The site considered here, on a bacterial tRNA-specific adenosine deaminase, poses a problem of mixed chemistry. A helix displays hydrophobic side chains among positively charged arginines, while neighbouring loops and a strand offer backbone groups, rings and an acidic side chain. A nanobody must cover the nonpolar surface without leaving polar groups buried and unpaired. All structures and effects on binding described below are computed rather than measured, and may be mistaken.

Target sequence: MLERALRLARHCARAGEVPVGAVVYRGDSIVAEAANARERDSDPTAHAEVVALRDAGRRAGSWRLDECRMAVTLEPCPMCAGALVNARLGRLVFAAHDPKAGACGSLYEIPIDPRLNHRLPVVGGVLALRAAAQLRGFFRSRRRNAGSEDQTAVRDHGPRSPARA

Starting nanobody: EVQLVESGGGLVQPGGSLTLSCAASGFTVSNYSMAWYRQAPGKKRELVAFISTRGYTNYMDSVKGRFTISRDNAKNSVYLQMNSLRAEDTAVYYCAAEHGEPYDYSWGQGTLVTVSS

Co-folded model of the target and the binder:
Amino acid sequence: MLERALRLARHCARAGEVPVGAVVYRGDSIVAEAANARERDSDPTAHAEVVALRDAGRRAGSWRLDECRMAVTLEPCPMCAGALVNARLGRLVFAAHDPKAGACGSLYEIPIDPRLNHRLPVVGGVLALRAAAQLRGFFRSRRRNAGSEDQTAVRDHGPRSPARA
Amino acid sequence: EVQLVESGGGLVQPGGSLTLSCAASGFTVSNYSMAWYRQAPGKKRELVAFISTRGYTNYMDSVKGRFTISRDNAKNSVYLQMNSLRAEDTAVYYCAAEHGEPYDYSWGQGTLVTVSS
């Protein structure tokens, strides 16, 4: 499923979104999938994970997704990690760690926090170098364009943008 | 100049142990997430262990309970303690840091670990 998420991420990068893809699945069946859509939808919360979870809930007819797993190309931020807990998700697999915004091991450990009313297993770093290459290519391209047009107010609007530091 | 120098690789029997070391220069390891990767012959380089600036650790499933990543800030170094080694752990092991450009890694030259009877 993570390879499919990487393909989704690649597509949204072509549309100017930060390249993050997410797949919600049960066994071998895809329930829902999404890519980052903040620019497309003018929605500051339209991270791949949130979009995929909302779509999965609609298709399943339930807010509970405890039989489902998620594969995502970048470590979920605090918002998305909280959404996974709220959805009662069964398992998370992610590719690249996010040292600046990651809430599944880098800054916080929200999915395994014993104080919350749901916990889920987390595996990170699967296909990490492929995901990192996509993200690196995207942010290098934006820096190059921003440097060429240094009088523009163009800003990185990605949900995970450590390069803007 | 940023440099990562791995050491501690070698030939070891199945069930044996090794400690890999990664000495860093040109940056402070406590300010960055650090990782160990490995590449077996004919295989893709894969994450083995990760340690965040806050001390959170993450491991690939096949090494959980056998490998431990740690950091020594006084020596500006990162370690990988490898116990209960198996033949499938045979690989070149690389120290990595996300230093510089986003999602771009600094790598060492690698240290070979061979697990064989």
């Amino acid at each position: 499923m993570l390879e499919r998420a990487l393909r989704l991420a690649r597509h949204c990068a072509r549309a100017g979104e930060v390249p993050v893809g997410a797949v919600v699945y049960r066994g071998d069946s895809i329930v829902a999938e999404a890519a980052n859509a903040r620019e497309r939808d003018s929605d500051p919360t339209a991270h791949a994970e949130v979009v995929a979870l909302r779509d999965a809930g609609r298709r399943a007819g339930s807010w509970r997704l405890d039989e489902c797993r998620m594969a995502v190309t970048l470590e979920p931020c605090p918002m998305c990690a909280g959404a996974l807990v709220n959805a009662r998700l069964g398992r998370l697999v992610f590719a690249a760690h996010d040292p600046k915004a990651g809430a599944c091991g880098s800054l916080y450990e929200i999915p395994i926090d014993p104080r919350l009313n749901h916990r889920l297993p987390v595996v990170g770093g699967v296909l990490a170098l492929r995901a990192a290459a996509q993200l690196r290519g995207f942010f290098r391209s934006r820096r190059r364009n921003a440097g060429s047009e240094d009088q523009t107010a163009v800003r990185d609007h990605g949900p995970r943008s450590p390069a803007r530091a | 100049e940023v440099q990562l120098v791995e050491s501690g690789g070698g030939l070891v029997q199945p069930g044996g142990s090794l400690t890999l070391s990664c000495a860093a220069s040109g940056f402070t390891v406590s300010n960055y997430s650090m990782a160990w990767y490995r590449q077996a012959p004919g295989k893709k380089r894969e994450l083995v262990a990760f340690i965040s600036t806050r001390g959170y650790t993450n491991y690939m499933d096949s090494v959980k309970g056998r490998f431990t990543i740690s950091r020594d800030n006084a020596k500006n170094s990162v370690y990988l303690q490898m116990n209960s080694l198996r033949a499938e752990d045979t690989a070149v092991y690389y120290c990595a840091a996300e230093h510089g450009e986003p999602y771009d890694y600094s790598w060492g030259q690698g240290t070979l670990v061979t697990v064989s009877s």

Numbering is sequential along each chain and follows no antibody scheme. Each variant is compared with the parent sequence, the best design up to that point.

## Variant 1: positions 52 and 103

Mutating S to L at position 52 and Y to L at position 103 gives a large predicted loss. In the parent sequence, S52 in CDR2 touches target S106, while Y103 in CDR3 lies against target L74, A132, L135, R136 and F139. The variant cannot be placed reliably. Leucine may crowd the first site or underfill the second.

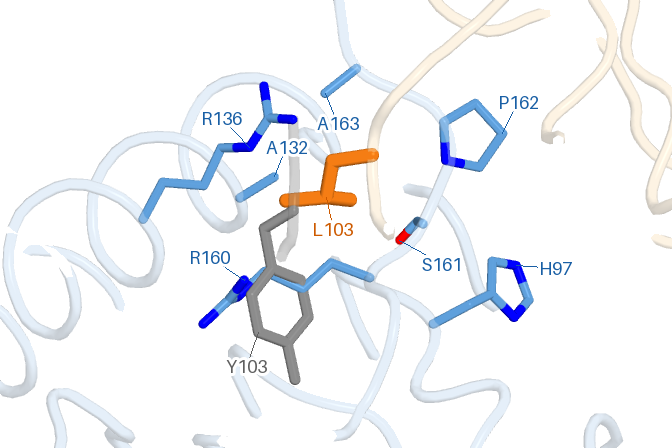
Y to L at position 103 near target H97, A132 and R136, with the old side chain gray, the new one orange and target residues blue. In every panel, a dashed line is a polar contact in that particular model; the discussion ignores those that don't recur across predictions.

## Variant 2: positions 58, 98 and 105

Together, N to R at position 58, E to F at position 98 and Y to M at position 105 are predicted to diminish binding greatly. The original residues respectively hydrogen-bond to the target's G124 backbone, touch its P99 and cover its L129. No dependable pose emerges, and the three effects cannot be separated.

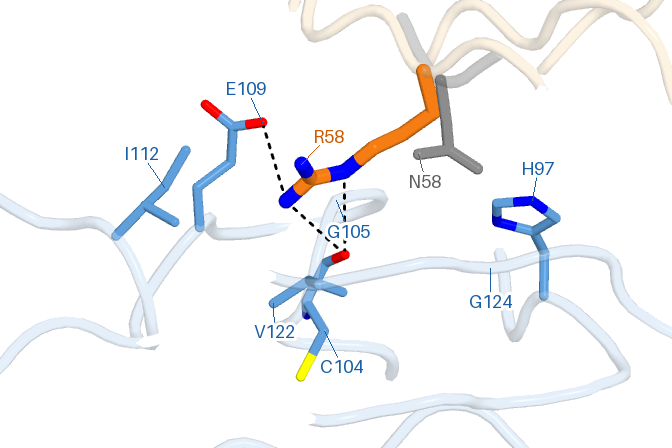
N to R at position 58, with target H97, V122 and G124.

## Variant 3: position 58

Alone, N to F at position 58 leaves predicted binding about unchanged and is not retained. The hydrogen bond to target G124 gives way to packing against target F94, C104, G105 and V122, suggesting that nonpolar contact roughly repays the lost bond.

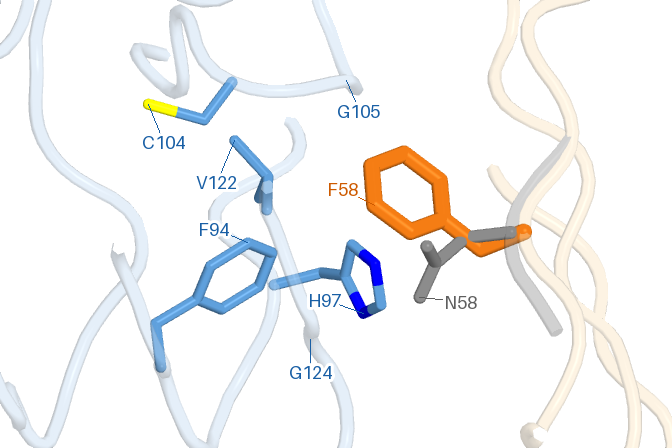
N to F at position 58, with target F94, C104, G105 and V122.

## Variant 4: positions 54 and 103

The variant with R to V at position 54 and Y to N at position 103 is far inferior by the score, with no reliable pose. Binder R54 originally rests on target L107 and hydrogen-bonds to its backbone, a bond that valine's side chain cannot make. Asparagine probably also covers the target helix less well than tyrosine.

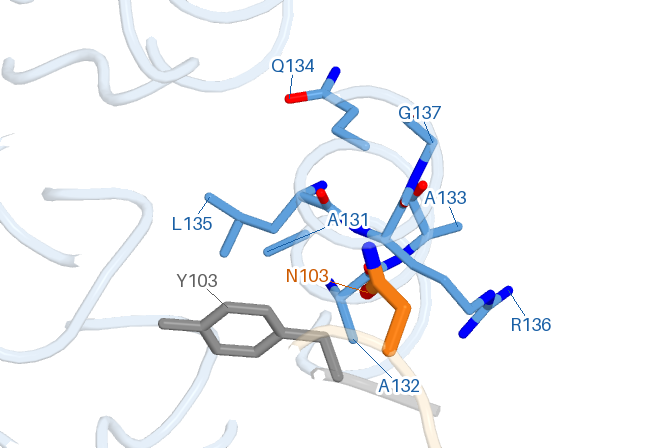
Y to N at position 103, overlaid on the parent pose beside target A132, L135 and R136.

## Variant 5: position 53

T to I at position 53 is predicted to boost binding and enters the parent sequence. Neither residue touches the target consistently, and binder Y103 loses its packing against target R136, so the contacts do not explain the gain.

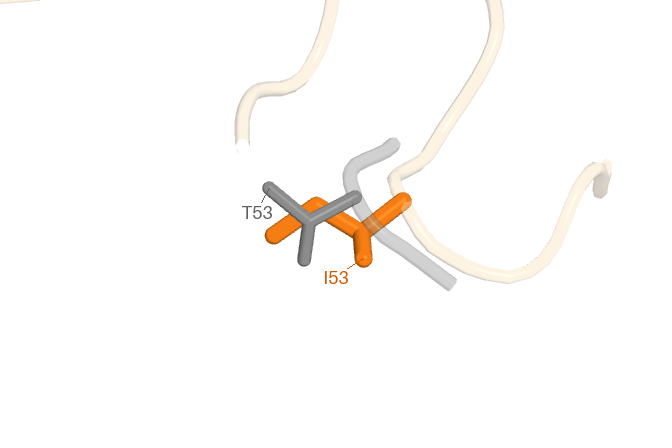
T to I at position 53, with no target residue near enough to draw.

## Variant 6: positions 52 and 56

A large predicted loss follows S to R at position 52 with Y to K at position 56. In the parent sequence, the serine meets target S106 and the tyrosine lies against target G105 and E109. The variant has no trustworthy pose; two long cations may fit this loop poorly despite its glutamate.

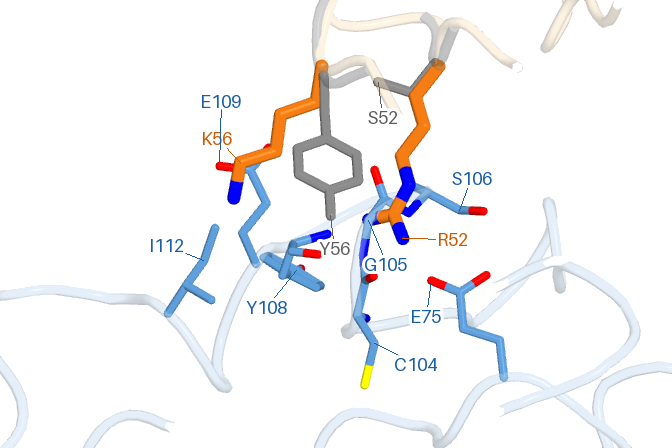
S to R at position 52 and Y to K at position 56, overlaid on the parent pose near target S106 and E109.

## Variant 7: position 98

E to Y at position 98 yields a predicted gain and is carried forward. Both side chains contact target P99 from CDR3. An aromatic face plausibly suits the nonpolar proline ring better than a carboxylate, which is costly to remove from water.

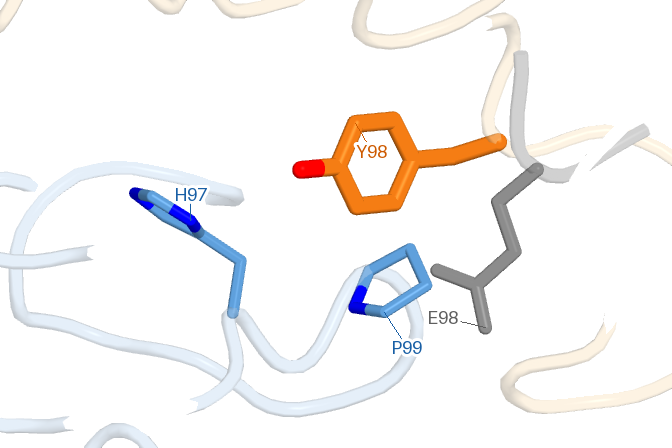
E to Y at position 98, with target H97 and P99.

## Variant 8: positions 52 and 56

Combining S to F at position 52 with Y to L at position 56 is predicted to diminish binding sharply. Phenylalanine reaches target H97 and G105 as well as S106, but leucine retains only E109 of the tyrosine's target partners G105, E109 and I112. Polar contacts also rearrange, with binder N58 losing its bond to target G124. Added contact at position 52 may not offset these disturbances.

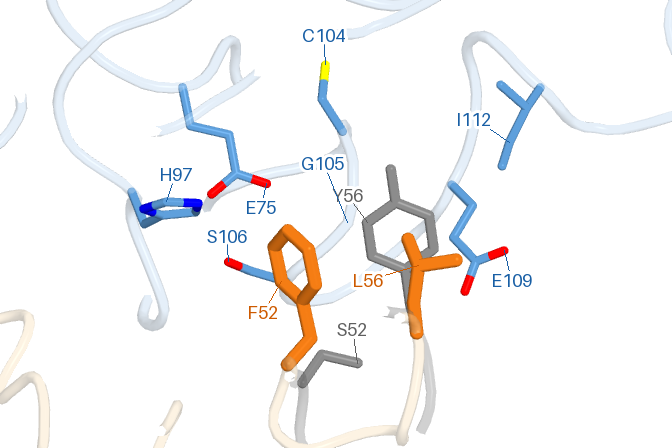
S to F at position 52 and Y to L at position 56, with target H97, S106 and E109.

## Variant 9: positions 33 and 102

With S to A at position 33 and P to N at position 102, the design is superior by the score and becomes the parent sequence. Alanine in CDR1 meets target P99, where serine had no stable contact. Asparagine lies against target F139, whereas proline only grazed target R136. The pose shifts, and binder S52 gains a hydrogen bond to the target's S106 backbone while binder E101 loses its salt bridge to target R143. Either mutation could underlie the gain.

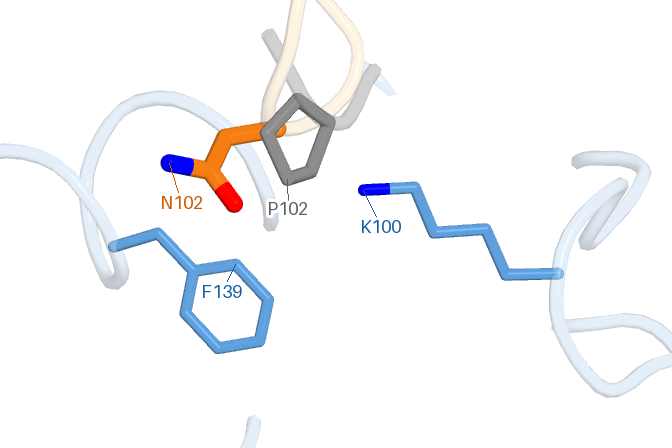
P to N at position 102, with target K100 and F139.

## Variant 10: positions 102 and 104

N to E at position 102 and D to G at position 104 produce a large predicted loss and no credible pose. Beforehand, binder N102 touches target F139, and binder D104 lies along target R136 and pairs with target R140. Glycine removes that charged side chain, and the new glutamate apparently cannot stand in for it.

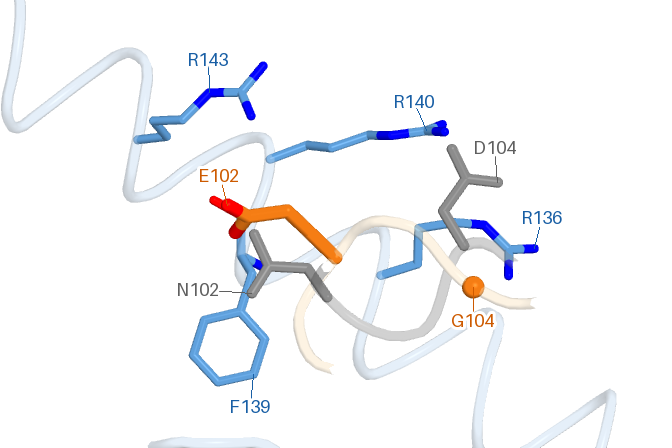
N to E at position 102 and D to G at position 104, overlaid on the parent pose near target R136, F139 and R140.

## Variant 11: positions 58 and 103

Pairing N to Q at position 58 with Y to D at position 103 is far inferior by the score, and the placement becomes uncertain. The asparagine had bonded to target G124, and the tyrosine had covered target L74, A132, L135 and F139. A short, charged aspartate is probably ill suited to that hydrophobic patch, although glutamine may contribute.

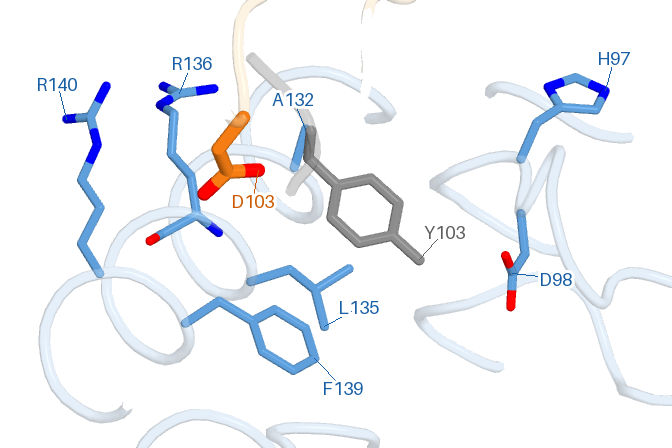
Y to D at position 103, overlaid on the parent pose near target A132, L135 and F139.

## Variant 12: position 101

E to G at position 101 is predicted to diminish binding greatly. The glutamate has no persistent contact in this parent sequence, and glycine merely brushes target K100 in a shifted pose. Contacts therefore explain little; a looser CDR3 or less attraction to the basic helix may be responsible.

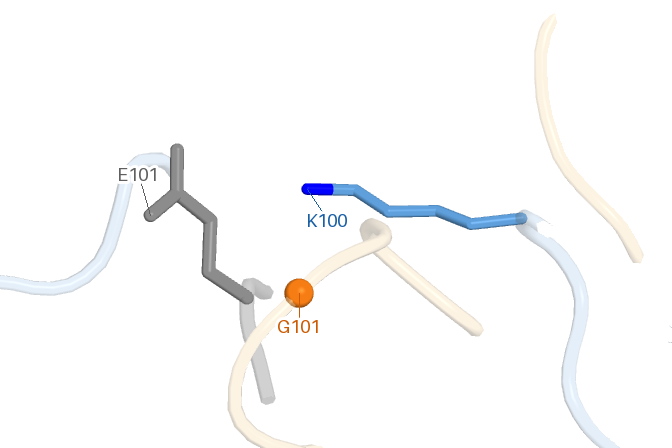
E to G at position 101 near target K100, with the parent overlaid on the new pose.

## Variant 13: position 56

Y to N at position 56 brings a large predicted loss. Tyrosine spans target G105, L107, Y108 and E109, whereas asparagine contacts only E109, albeit with a hydrogen bond. The nanobody shifts, separating its A33 from target P99 and its Y37 from target L129. New hydrogen bonds seem a poor exchange for broad packing here.

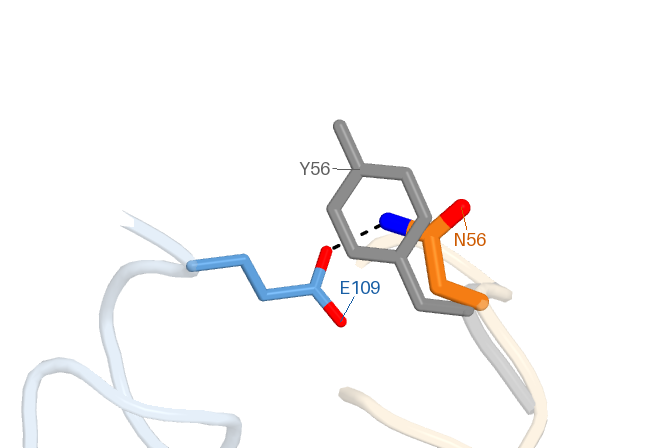
Y to N at position 56 near target E109, with the parent overlaid on the new pose.

## Variant 14: positions 33, 50 and 54

The combination of A to W at position 33, F to Q at position 50 and R to Y at position 54 is far inferior by the score. Position 33 leaves target P99 for H97, G105 and S106. Glutamine replaces packing on target H97 with hydrogen bonds to it and G124, and position 54 moves from target L107 to Y108 and E109. In the altered pose binder S52 loses target S106, so the bulky additions may displace useful contacts.

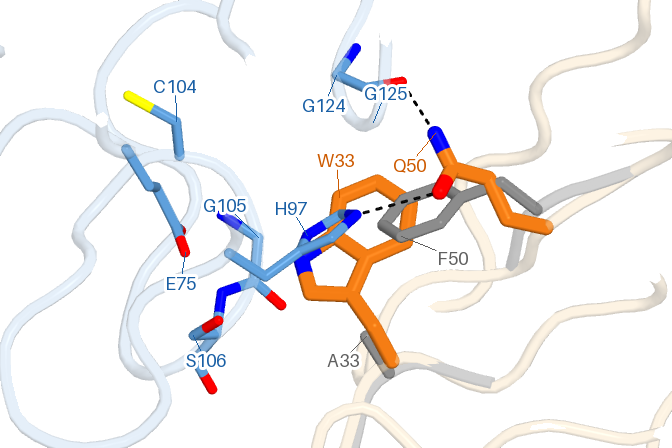
A to W at position 33 and F to Q at position 50 near target H97, S106 and G124, with the parent overlaid on the new pose.

## Variant 15: positions 50, 56 and 105

F to Y at position 50, Y to I at position 56 and Y to F at position 105 give a predicted gain, and all are retained. Binder Y50 keeps target H97 and adds a hydrogen bond to target S106, presumably through its hydroxyl. Isoleucine still covers target G105, Y108 and E109, and phenylalanine preserves contact with target L129 and A132. Binder N58 and Y103 gain hydrogen bonds to target H97, though Y103 leaves target L74 and F139. Adding polar bonds while conserving most packing may explain the result, but no mutation is isolated.

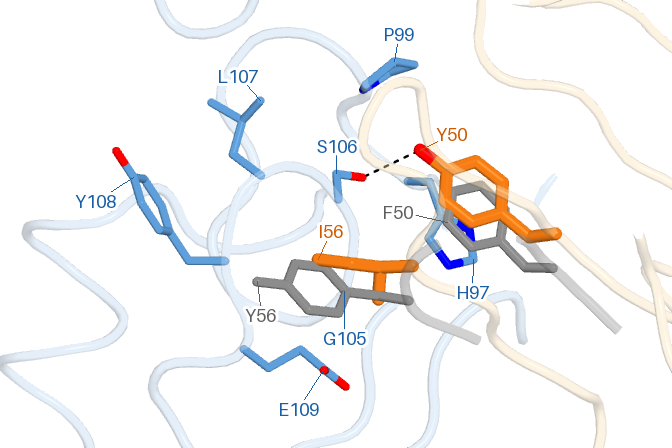
F to Y at position 50 and Y to I at position 56, with target H97, S106, Y108 and E109.

## Variant 16: position 104

D to P at position 104 is predicted to diminish binding severely, leaving no reliable pose. Proline cannot reproduce the aspartate's salt bridge to target R140, and its ring may distort CDR3 beside target R136.

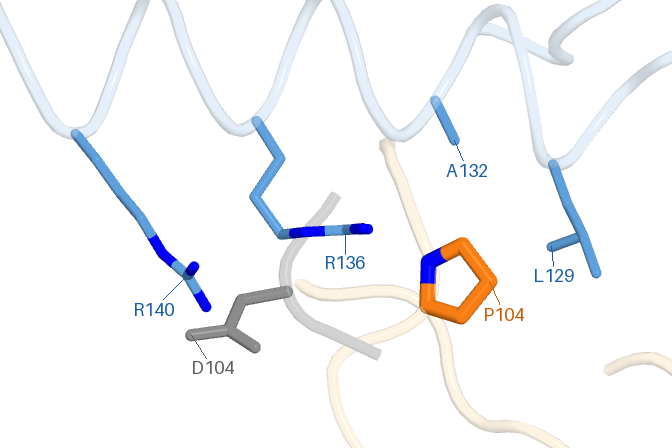
D to P at position 104, overlaid on the parent pose near target R136 and R140.

## Variant 17: position 52

S to E at position 52 causes a large predicted loss. Serine sits against target S106 and bonds to its backbone, whereas the variant cannot be positioned with confidence. As with leucine, arginine and phenylalanine, a larger side chain may simply fit poorly here.

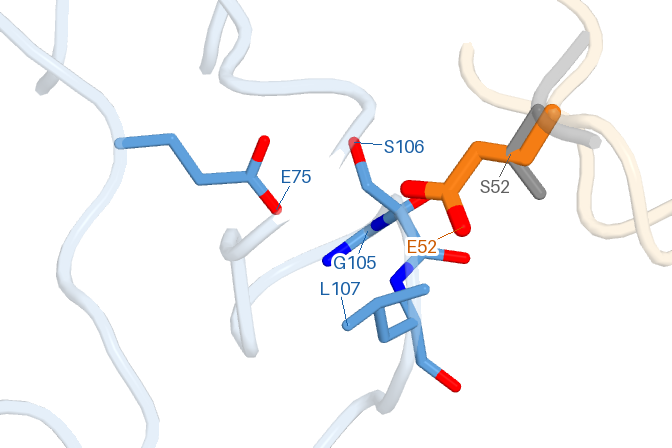
S to E at position 52, overlaid on the parent pose near target E75 and S106.

## What the target favors

The best design is variant 15, which accumulates the mutations of variants 5, 7, 9 and 15 and is far superior to the start by the score, with a confidently modelled interface.

Final sequence: EVQLVESGGGLVQPGGSLTLSCAASGFTVSNYAMAWYRQAPGKKRELVAYISIRGITNYMDSVKGRFTISRDNAKNSVYLQMNSLRAEDTAVYYCAAYHGENYDFSWGQGTLVTVSS

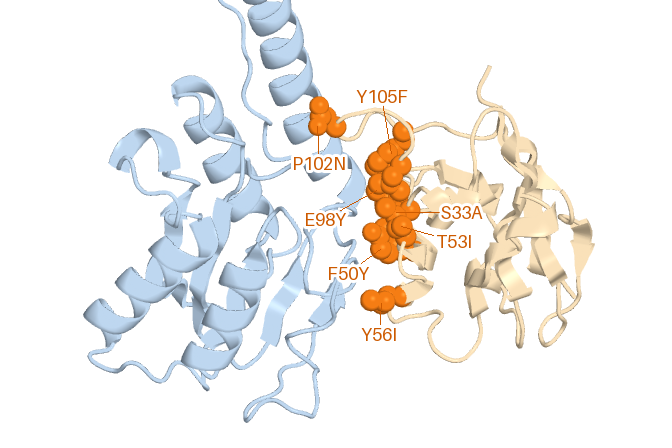
The final complex, with the target pale blue, the binder pale orange and side chains that differ from the start as orange spheres.

Against the target's loops, the predictions favor a binder with a small serine at position 52, a hydrogen-bonding aromatic at 50 and broad packing from isoleucine or tyrosine at 56. Binder R54 holds the target's L107 backbone, while position 58 accepts asparagine or phenylalanine. Tyrosine at 98 and alanine at 33 cover target P99. Isoleucine at 53 is favored without evident contact.

Along the helix, the favored binder places aromatics at 103 and 105 on target L129, A132 and L135, supported by its framework residues Y37, R45 and W107. Asparagine at 102 meets target F139, and acids at 101 and 104 pair with target R143 and R140.

The predictions disfavor enlarging position 52, a short polar residue at 56, and replacing the CDR3 acids with glycine or proline. Removing the ring at 103 also appears costly, although that inference rests entirely on variants carrying a second mutation.